# Mutations in an antibody Fv modelled against a Deinococcus Excalibur domain protein

The target was an Excalibur calcium-binding domain-containing protein from Deinococcus.

Target sequence: MHRLIRPLLPLLLCGAAHATPAWVMPVTKLYPVPNQTSAPVRTLNARTALNLNRCYALWCDVQFGATRGWILRAAVNTTGDCRRLVPLGLKDLRRTEAAYHTSRDPNRNGVACEPMDRPLLGR

Starting Fv, numbered sequentially along each chain: VH: EVQLVQSGAEVKKPGESLKISCKGSGYTFTDYDISWVRQMPGKGLEWMGFIDPDNSTTNYAPSFQGQVTISADKSISTAYLQWSSLKASDTAMYYCARDEDTTEGFALDSWGQGTLVTVSS VL: DIQMTQSPSSLSASVGDRVTITCRASQSIFKALAWYQQKPGKAPKLLIYAASTLQSGVPSRFSGSGSGTDFTLTISSLQPEDFATYYCQQYFGQPWTFGQGTKVEIK

Modelled complex:
Amino acid sequence: MHRLIRPLLPLLLCGAAHATPAWVMPVTKLYPVPNQTSAPVRTLNARTALNLNRCYALWCDVQFGATRGWILRAAVNTTGDCRRLVPLGLKDLRRTEAAYHTSRDPNRNGVACEPMDRPLLGR
Amino acid sequence: EVQLVQSGAEVKKPGESLKISCKGSGYTFTDYDISWVRQMPGKGLEWMGFIDPDNSTTNYAPSFQGQVTISADKSISTAYLQWSSLKASDTAMYYCARDEDTTEGFALDSWGQGTLVTVSS
Amino acid sequence: DIQMTQSPSSLSASVGDRVTITCRASQSIFKALAWYQQKPGKAPKLLIYAASTLQSGVPSRFSGSGSGTDFTLTISSLQPEDFATYYCQQYFGQPWTFGQGTKVEIK
């Protein structure tokens, strides 16, 4: 399916976002809207793989198989450093969030991927 | 030095129960998941499942769900793999491995020496 | 399940040879791929993770490349201690799965 738009794929790939691998780290729920009062679509086991579109505040817009939905940002992790994470909305991460890691918190103040974490640049 | 030390080889008969162990040392045991991997004689590697030893949350590969029990006792830094009723087809080498949840993914970065389980009548 | 297919199943090589082993995933796993070395009677040893990142303590003659579905392990100059079986493993989607292995033998 993604290869069916052949004439435009080279140009779109040059400027388009790529699918981003992600995982839910704890057991977590997938919701149809970014709101915990709605009924969840399903429960995801720990370390279930997702495609991450982007996080907005405390919610991440994700693709799980054929289902697009929302999970709490605190459950989501992906690979890479803050240069990858910040554009995805994974920023100002507290120690309780799955994406928190000490390598993403160079000043060790308990908040990963802050705007002032510039020492990671050029690591 | 990170080490995972497994219990010794076992020779069992079909229908017997068995619990083998994997003791971690040289790191904070509850910071890493423990995976179990089967290698049947002359065959490749098969991931069986993992446990988060901090809260005992487990996930199993579908072919092993209901066939084995993975557990841990974090007070003694030990993970376990258990059968309630062994079959001859359970004859294999069983490895435990540390399953690092890092910014680099879930590589199995340290392995136990293996426990050979032989099940024959 | 995501199937991992290694090629070749075995190969014979001499010390100093360049060795290339390939691994193909049945669907995209991005860069969520590891390579392991296993010598007879020993546990596997992690060589490479994230497709191309060398594990600490692994000689620089080992390298990995690839993204998506096609991955390669390269040994730039084979040494006597490199005769072993090599496995790729994906860790993107559960169940994690291994390739069937590639045995590298002395010629």
């Amino acid at each position: 399916m993604h290869r069916l738009i052949r004439p435009l794929l080279p140009l779109l790939l040059c400027g388009a976002a790529h699918a981003t691998p992600a995982w839910v780290m704890p057991v977590t729920k997938l919701y149809p809207v970014p709101n915990q009062t709605s009924a969840p679509v399903r429960t995801l086991n720990a370390r279930t793989a997702l495609n991450l579109n982007r996080c907005y505040a405390l919610w991440c817009d994700v693709q799980f198989g054929a289902t697009r939905g929302w999970i709490l940002r605190a459950a989501v992790n992906t690979t890479g450093d803050c240069r990858r994470l910040v554009p995805l909305g994974l920023k100002d991460l507290r120690r309780t969030e799955a994406a928190y890691h000490t390598s993403r918190d160079p000043n060790r103040n308990g908040v990963a991927c802050e705007p002032m974490d510039r020492p990671l640049l050029g690591r | 030095e990170v080490q995972l030390v497994q219990s010794g080889a076992e020779v069992k008969k079909p229908g017997e129960s068995l619990k083998i162990s994997c003791k971690g040392s040289g790191y904070t045991f509850t910071d890493y998941d423990i995976s179990w991997v089967r290698q049947m004689p002359g065959k490749g590697l098969e991931w069986m499942g993992f446990i988060d030893p901090d809260n005992s949350t487990t996930n199993y590969a579908p072919s092993f769900q209901g066939q084995v029990t993975i557990s841990a006792d974090k007070s003694i830094s030990t993970a376990y793999l258990q059968w309630s009723s062994l079959k001859a087809s359970d004859t294999a080498m069983y490895y435990c491995a540390r399953d690092e949840d890092t910014t680099e993914g879930f590589a199995l970065d340290s392995w136990g020496q293996g426990t050979l389980v032989t099940v024959s009548s | 399940d995501i199937q991992m297919t290694q090629s070749p199943s075995s190969l014979s090589a001499s010390v100093g040879d360049r060795v290339t082993i390939t691994c193909r995933a049945s669907q995209s796993i991005f860069k969520a791929l590891a390579w392991y070395q296993q010598k007879p009677g020993k546990a596997p040893k992690l060589l490479i993770y994230a497709a191309s990142t060398l594990q600490s303590g692994v000689p620089s003659r080992f390298s990995g490349s690839g993204s998506g579905t096609d991955f390669t392990l390269t040994i730039s100059s084979l040494q006597p201690e490199d005769f072993a079986t090599y496995y790729c493993q994906q860790y993107f989607g559960q169940p994690w799965t291994f390739g069937q292995g590639t045995k590298v033998e002395i010629k």

All structures and effects on binding reported here were computed, and none was measured.

1. The first mutant was heavy-chain D33E/T57Y/T103W. D33 in CDR-H1 had formed a salt bridge with target R47, while T57 in CDR-H2 had made no lasting contact. T103 in CDR-H3 had lain against target H101 and R104, its backbone hydrogen-bonded to that of G80. Computed binding went down, and the complex could not be modelled reliably. All three side chains grew, so crowding was plausible, but no single mutation could be blamed.

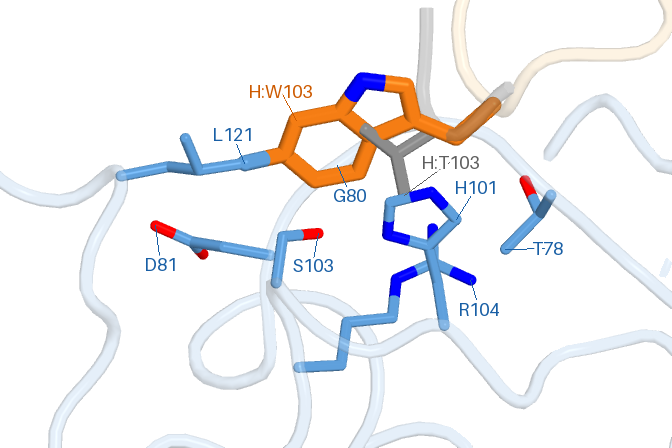
Heavy-chain T103W near target G80, H101 and R104, with the old side chain in gray, the new one in orange and target residues in blue. Each close-up shows one of several predicted models, with close polar atoms joined by dashes; the text follows the consensus of the predictions, so the two can differ.

2. Light-chain A32Y replaced a CDR-L1 alanine that had only grazed target W23. The mutant was predicted to bind more weakly than the starting design, and its placement was uncertain. A rigid, bulky ring may have needed more room than was available beside W23.

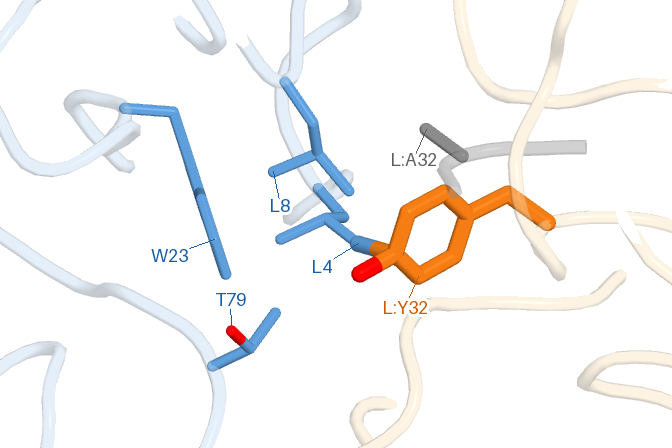
Light-chain A32Y with target W23 and T79.

3. Heavy-chain D101N removed a charge from CDR-H3, where the aspartate had brushed target M25, N77 and H101. The mutation was predicted to be deleterious. No dependable binding geometry emerged, and such faint original contacts did not explain the loss.

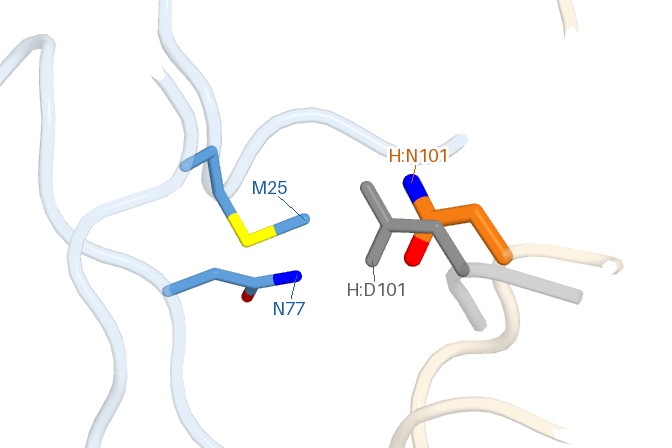
Heavy-chain D101N with target M25 and N77.

4. Heavy-chain F50M/T103V changed the CDR-H2 ring that had rested against target R47, together with the threonine beside target G80, H101 and R104. The pair was predicted to weaken binding, leaving the starting design as the running best. The orientation of the mutant was unresolved. Flexible methionine may have supported the arginine less well than a flat ring, although the effect of the valine could not be separated.

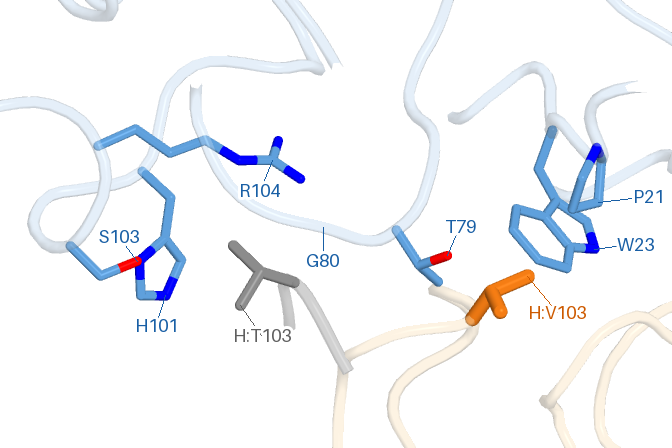
Heavy-chain T103V laid onto the earlier design's pose, near target G80, H101 and R104.

5. Heavy-chain T103I was combined with light-chain A32L, revisiting the threonine against target H101 and R104 and the alanine at the edge of target W23. Computed binding went up, and this mutant became the running best. I103 kept both packing contacts and the backbone hydrogen bond to G80, while L32 nestled against target P21 and W23. Leucine may have filled a nonpolar space that alanine left open and tyrosine fitted poorly, but neither mutation was tested alone.

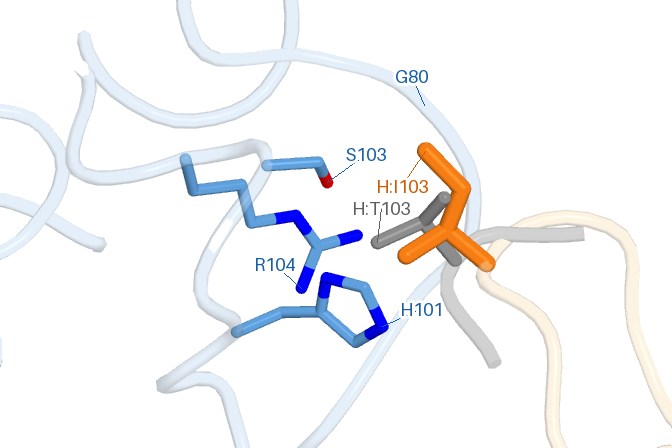
Heavy-chain T103I with target G80, H101, S103 and R104.

6. Heavy-chain T57V exchanged a hydroxyl for a methyl group at a residue that, in the running best, skimmed target A46. The mutation was predicted to be neutral and was not kept. The similarly shaped valine made the same marginal contact, suggesting that the hydroxyl contributed little.

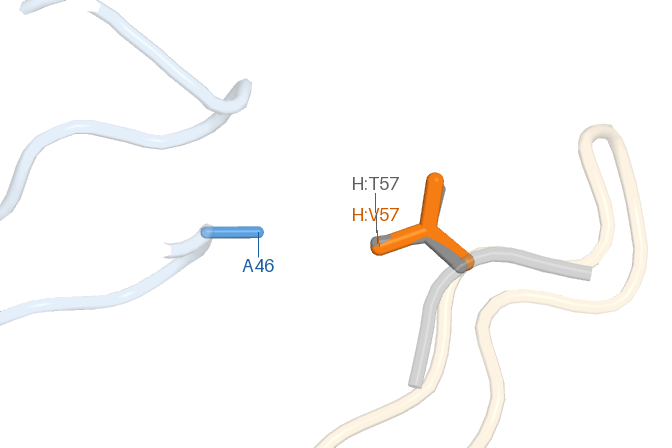
Heavy-chain T57V beside target A46.

7. Heavy-chain F106P replaced a CDR-H3 ring that had sat against target W23, M25 and R47. It was predicted to diminish binding sharply, and no credible complex was obtained. Proline probably could not span those three side chains, and its constrained backbone may also have distorted the loop.

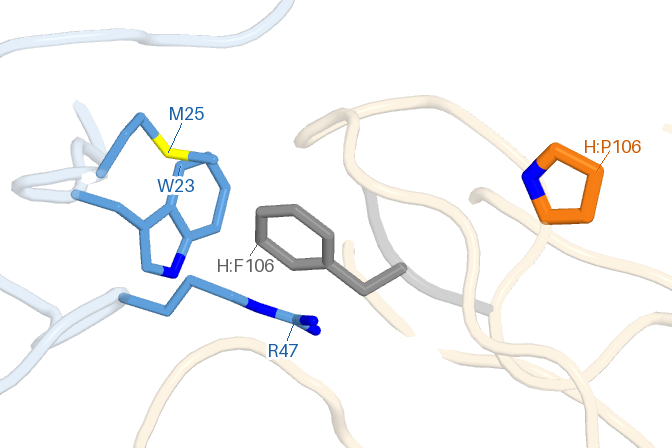
Heavy-chain F106P laid onto the earlier design's pose, with target W23, M25 and R47.

8. Heavy-chain D101T altered an aspartate with no persistent target contact in the running best. The mutant was predicted to bind more tightly and became the new running best. T101 itself touched target M25 and N77 only lightly. Around target R47, heavy-chain D52 gained a salt bridge, heavy-chain D99 lost one, and light-chain W96 lost its packing. Because asparagine had been unfavorable here, albeit in the starting design, charge removal alone was an unlikely explanation. The branched shape of threonine may have settled the loop differently.

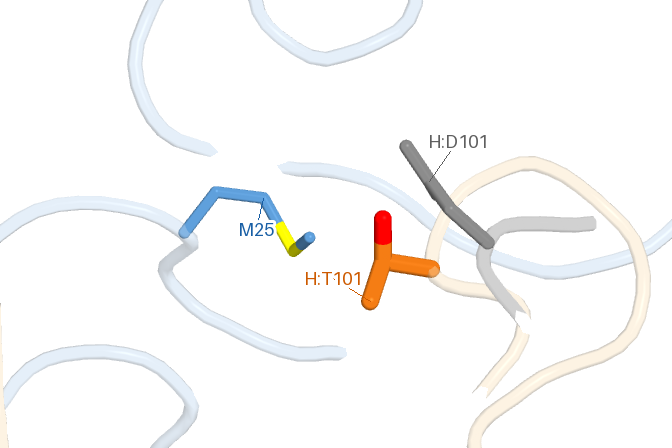
Heavy-chain D101T beside target M25.

9. Light-chain Y91N shrank a CDR-L3 residue that had made glancing contact with target W23. Computed binding was essentially unchanged, and the mutation was not carried forward. N91 remained just as peripheral. Target R47 switched its salt bridge from heavy-chain D52 back to D99 and regained contacts with light-chain Q94 and W96, while light-chain L32 lost its contact with target P21. These shifts may have offset one another.

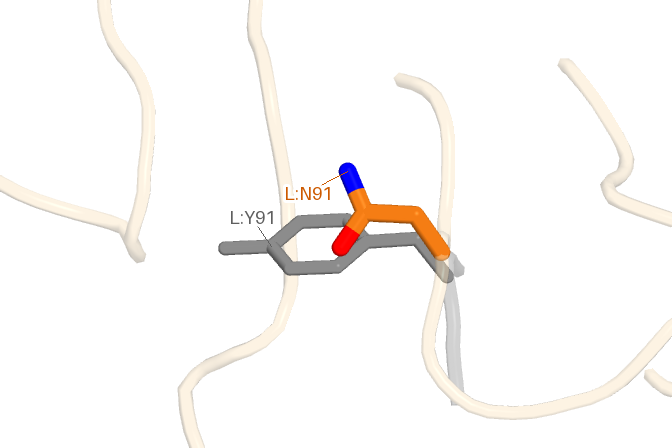
Light-chain Y91N, with no target residue close enough to be drawn.

10. Heavy-chain T102W/E104D changed two CDR-H3 residues. T102 had hydrogen-bonded through its backbone to target N77 and leaned on target H101, whereas E104 had only brushed target T79. The pair was predicted to be deleterious and was dropped. W102 lay against N77 and H101 without the hydrogen bond, D104 stayed marginal, and heavy-chain I103 lost its contact with H101. The contacts around target R47 shifted as in mutant 9. The large indole may have displaced the loop, though a contribution from D104 could not be excluded.

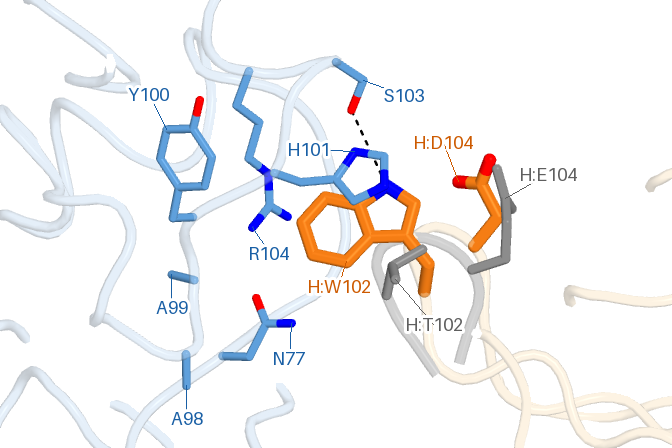
Heavy-chain T102W/E104D near target N77, H101 and R104.

11. Heavy-chain D54E lengthened an acidic CDR-H2 residue that had no regular partner on the target. The predicted effect on binding was neutral, so the running best stood. Glutamate found no partner either, consistent with a position outside the interface.

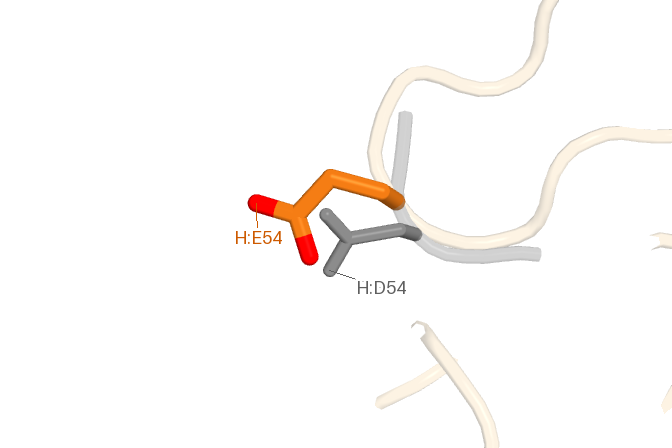
Heavy-chain D54E, with no target residue near enough to be shown.

12. Heavy-chain T57V/D99G was combined with light-chain G93R. T57 had grazed target A46, D99 no longer made a stable contact, and G93 in CDR-L3 had just reached target A49. The combination was predicted to boost binding and replaced the running best. R93 rested against A49, V57 lightly touched target V27 and A46, and G99 made no steady contact. Heavy-chain T101 gained a backbone hydrogen bond to target N77, and light-chain Q94 and W96 re-engaged target R47 while the heavy-chain D52 salt bridge persisted. Since T57V had been neutral earlier, added packing from the long arginine chain or removal of an unpaired acid seemed the likelier cause, but neither was isolated.

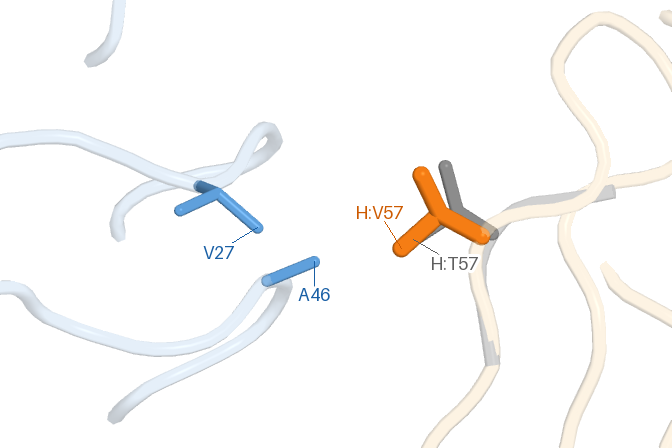
Heavy-chain T57V with target V27 and A46.

13. Heavy-chain F50W/E104A was paired with light-chain Q94W. F50 had lain against target A46 and R47, Q94 had hydrogen-bonded to the backbone of both, and E104 had skimmed target T79. Computed binding went down steeply, with no trustworthy placement of the Fv. Two tryptophans may have crowded the A46–R47 segment while removing the glutamine's hydrogen bonds, although the individual effects were unknown.

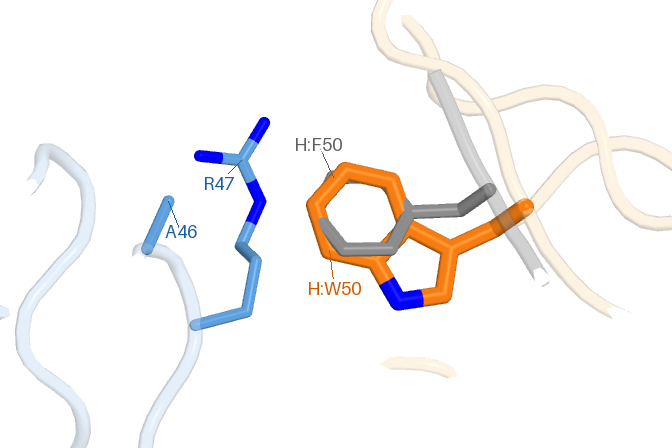
Heavy-chain F50W with target A46 and R47.

14. Light-chain F30W/F92M replaced two phenylalanines. F30 in CDR-L1 had covered target A19 and P21. F92 in CDR-L3 had contacted target P21, W23 and A49 and formed a backbone hydrogen bond to W23. The mutant was predicted to bind much more weakly. W30 met P21 and R84 but left A19, and M92 retained only P21. Light-chain L32 also lost P21, and heavy-chain I103 lost its hydrogen bond to target G80. The two original rings apparently fitted this nonpolar patch in a way that also helped position CDR-H3.

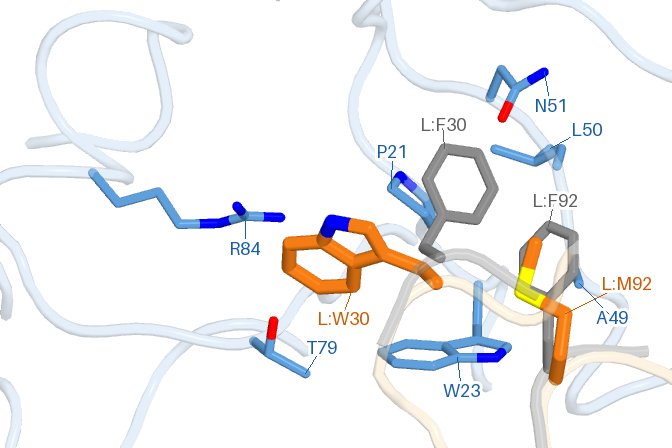
Light-chain F30W/F92M with target P21, W23, A49 and R84.

15. Heavy-chain D33V/F50V/G105L changed the aspartate paired with target R47, the ring against target A46 and R47, and a CDR-H3 glycine bordering target T79. The mutations were predicted to weaken binding severely, and the binding mode could not be established. R47 probably suffered from losing both a countercharge and an aromatic neighbor, though leucine might also have strained the loop.

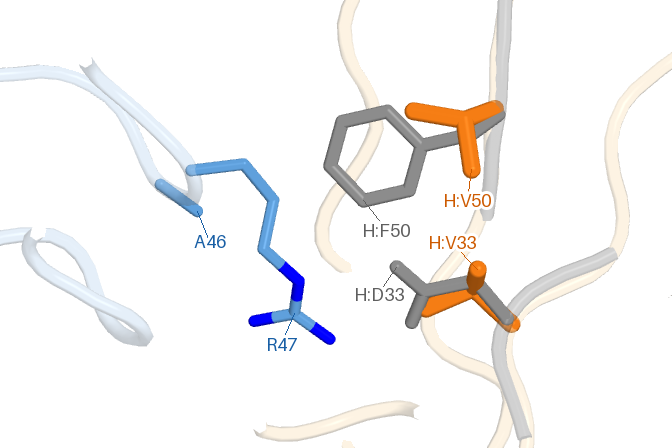
Heavy-chain D33V/F50V laid onto the earlier design's pose, with target A46 and R47.

The best design overall was mutant 12, carrying heavy-chain T57V/D99G/D101T/T103I and light-chain A32L/G93R. It was predicted to bind far more tightly than the starting design, with moderate confidence in the modelled interface.

Final Fv: VH: EVQLVQSGAEVKKPGESLKISCKGSGYTFTDYDISWVRQMPGKGLEWMGFIDPDNSVTNYAPSFQGQVTISADKSISTAYLQWSSLKASDTAMYYCARGETTIEGFALDSWGQGTLVTVSS VL: DIQMTQSPSSLSASVGDRVTITCRASQSIFKLLAWYQQKPGKAPKLLIYAASTLQSGVPSRFSGSGSGTDFTLTISSLQPEDFATYYCQQYFRQPWTFGQGTKVEIK

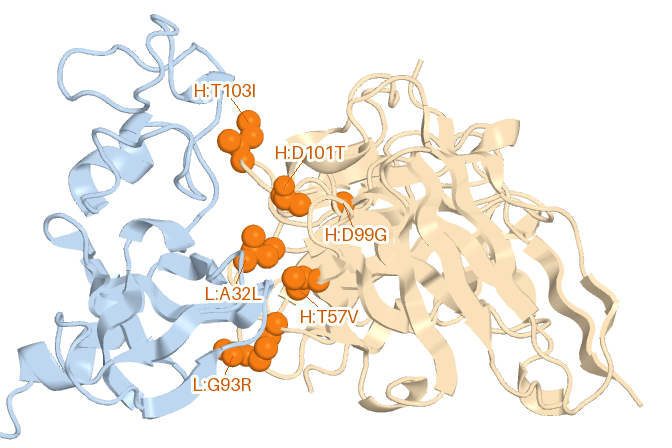
The final complex, with the target in pale blue, the Fv in pale orange and side chains differing from the start as orange spheres.

The predictions favored surrounding target R47, a strand residue, with acids at heavy-chain 33 and 52 and with the rings of heavy-chain F50 and F106 and light-chain W96. They also favored keeping light-chain Q94 to hydrogen-bond with the adjoining target backbone. The strand surface at target P21, W23 and A49 was best served by phenylalanines at light-chain 30 and 92, leucine at 32 and arginine at 93. Along the target loops at N77 and G80, the preferred CDR-H3 made backbone hydrogen bonds from the compact, branched residues T101, T102 and I103, the last also lying against helical target R104. Support for L32, R93 and I103 came only from combined mutations.

Heavy-chain 54 and 57 and light-chain 91 tolerated the substitutions tried. The predictions argued against proline at heavy-chain 106, asparagine at heavy-chain 101 and tyrosine at light-chain 32, and against combinations that introduced tryptophan at existing contacts or stripped R47 of its acidic and aromatic partners.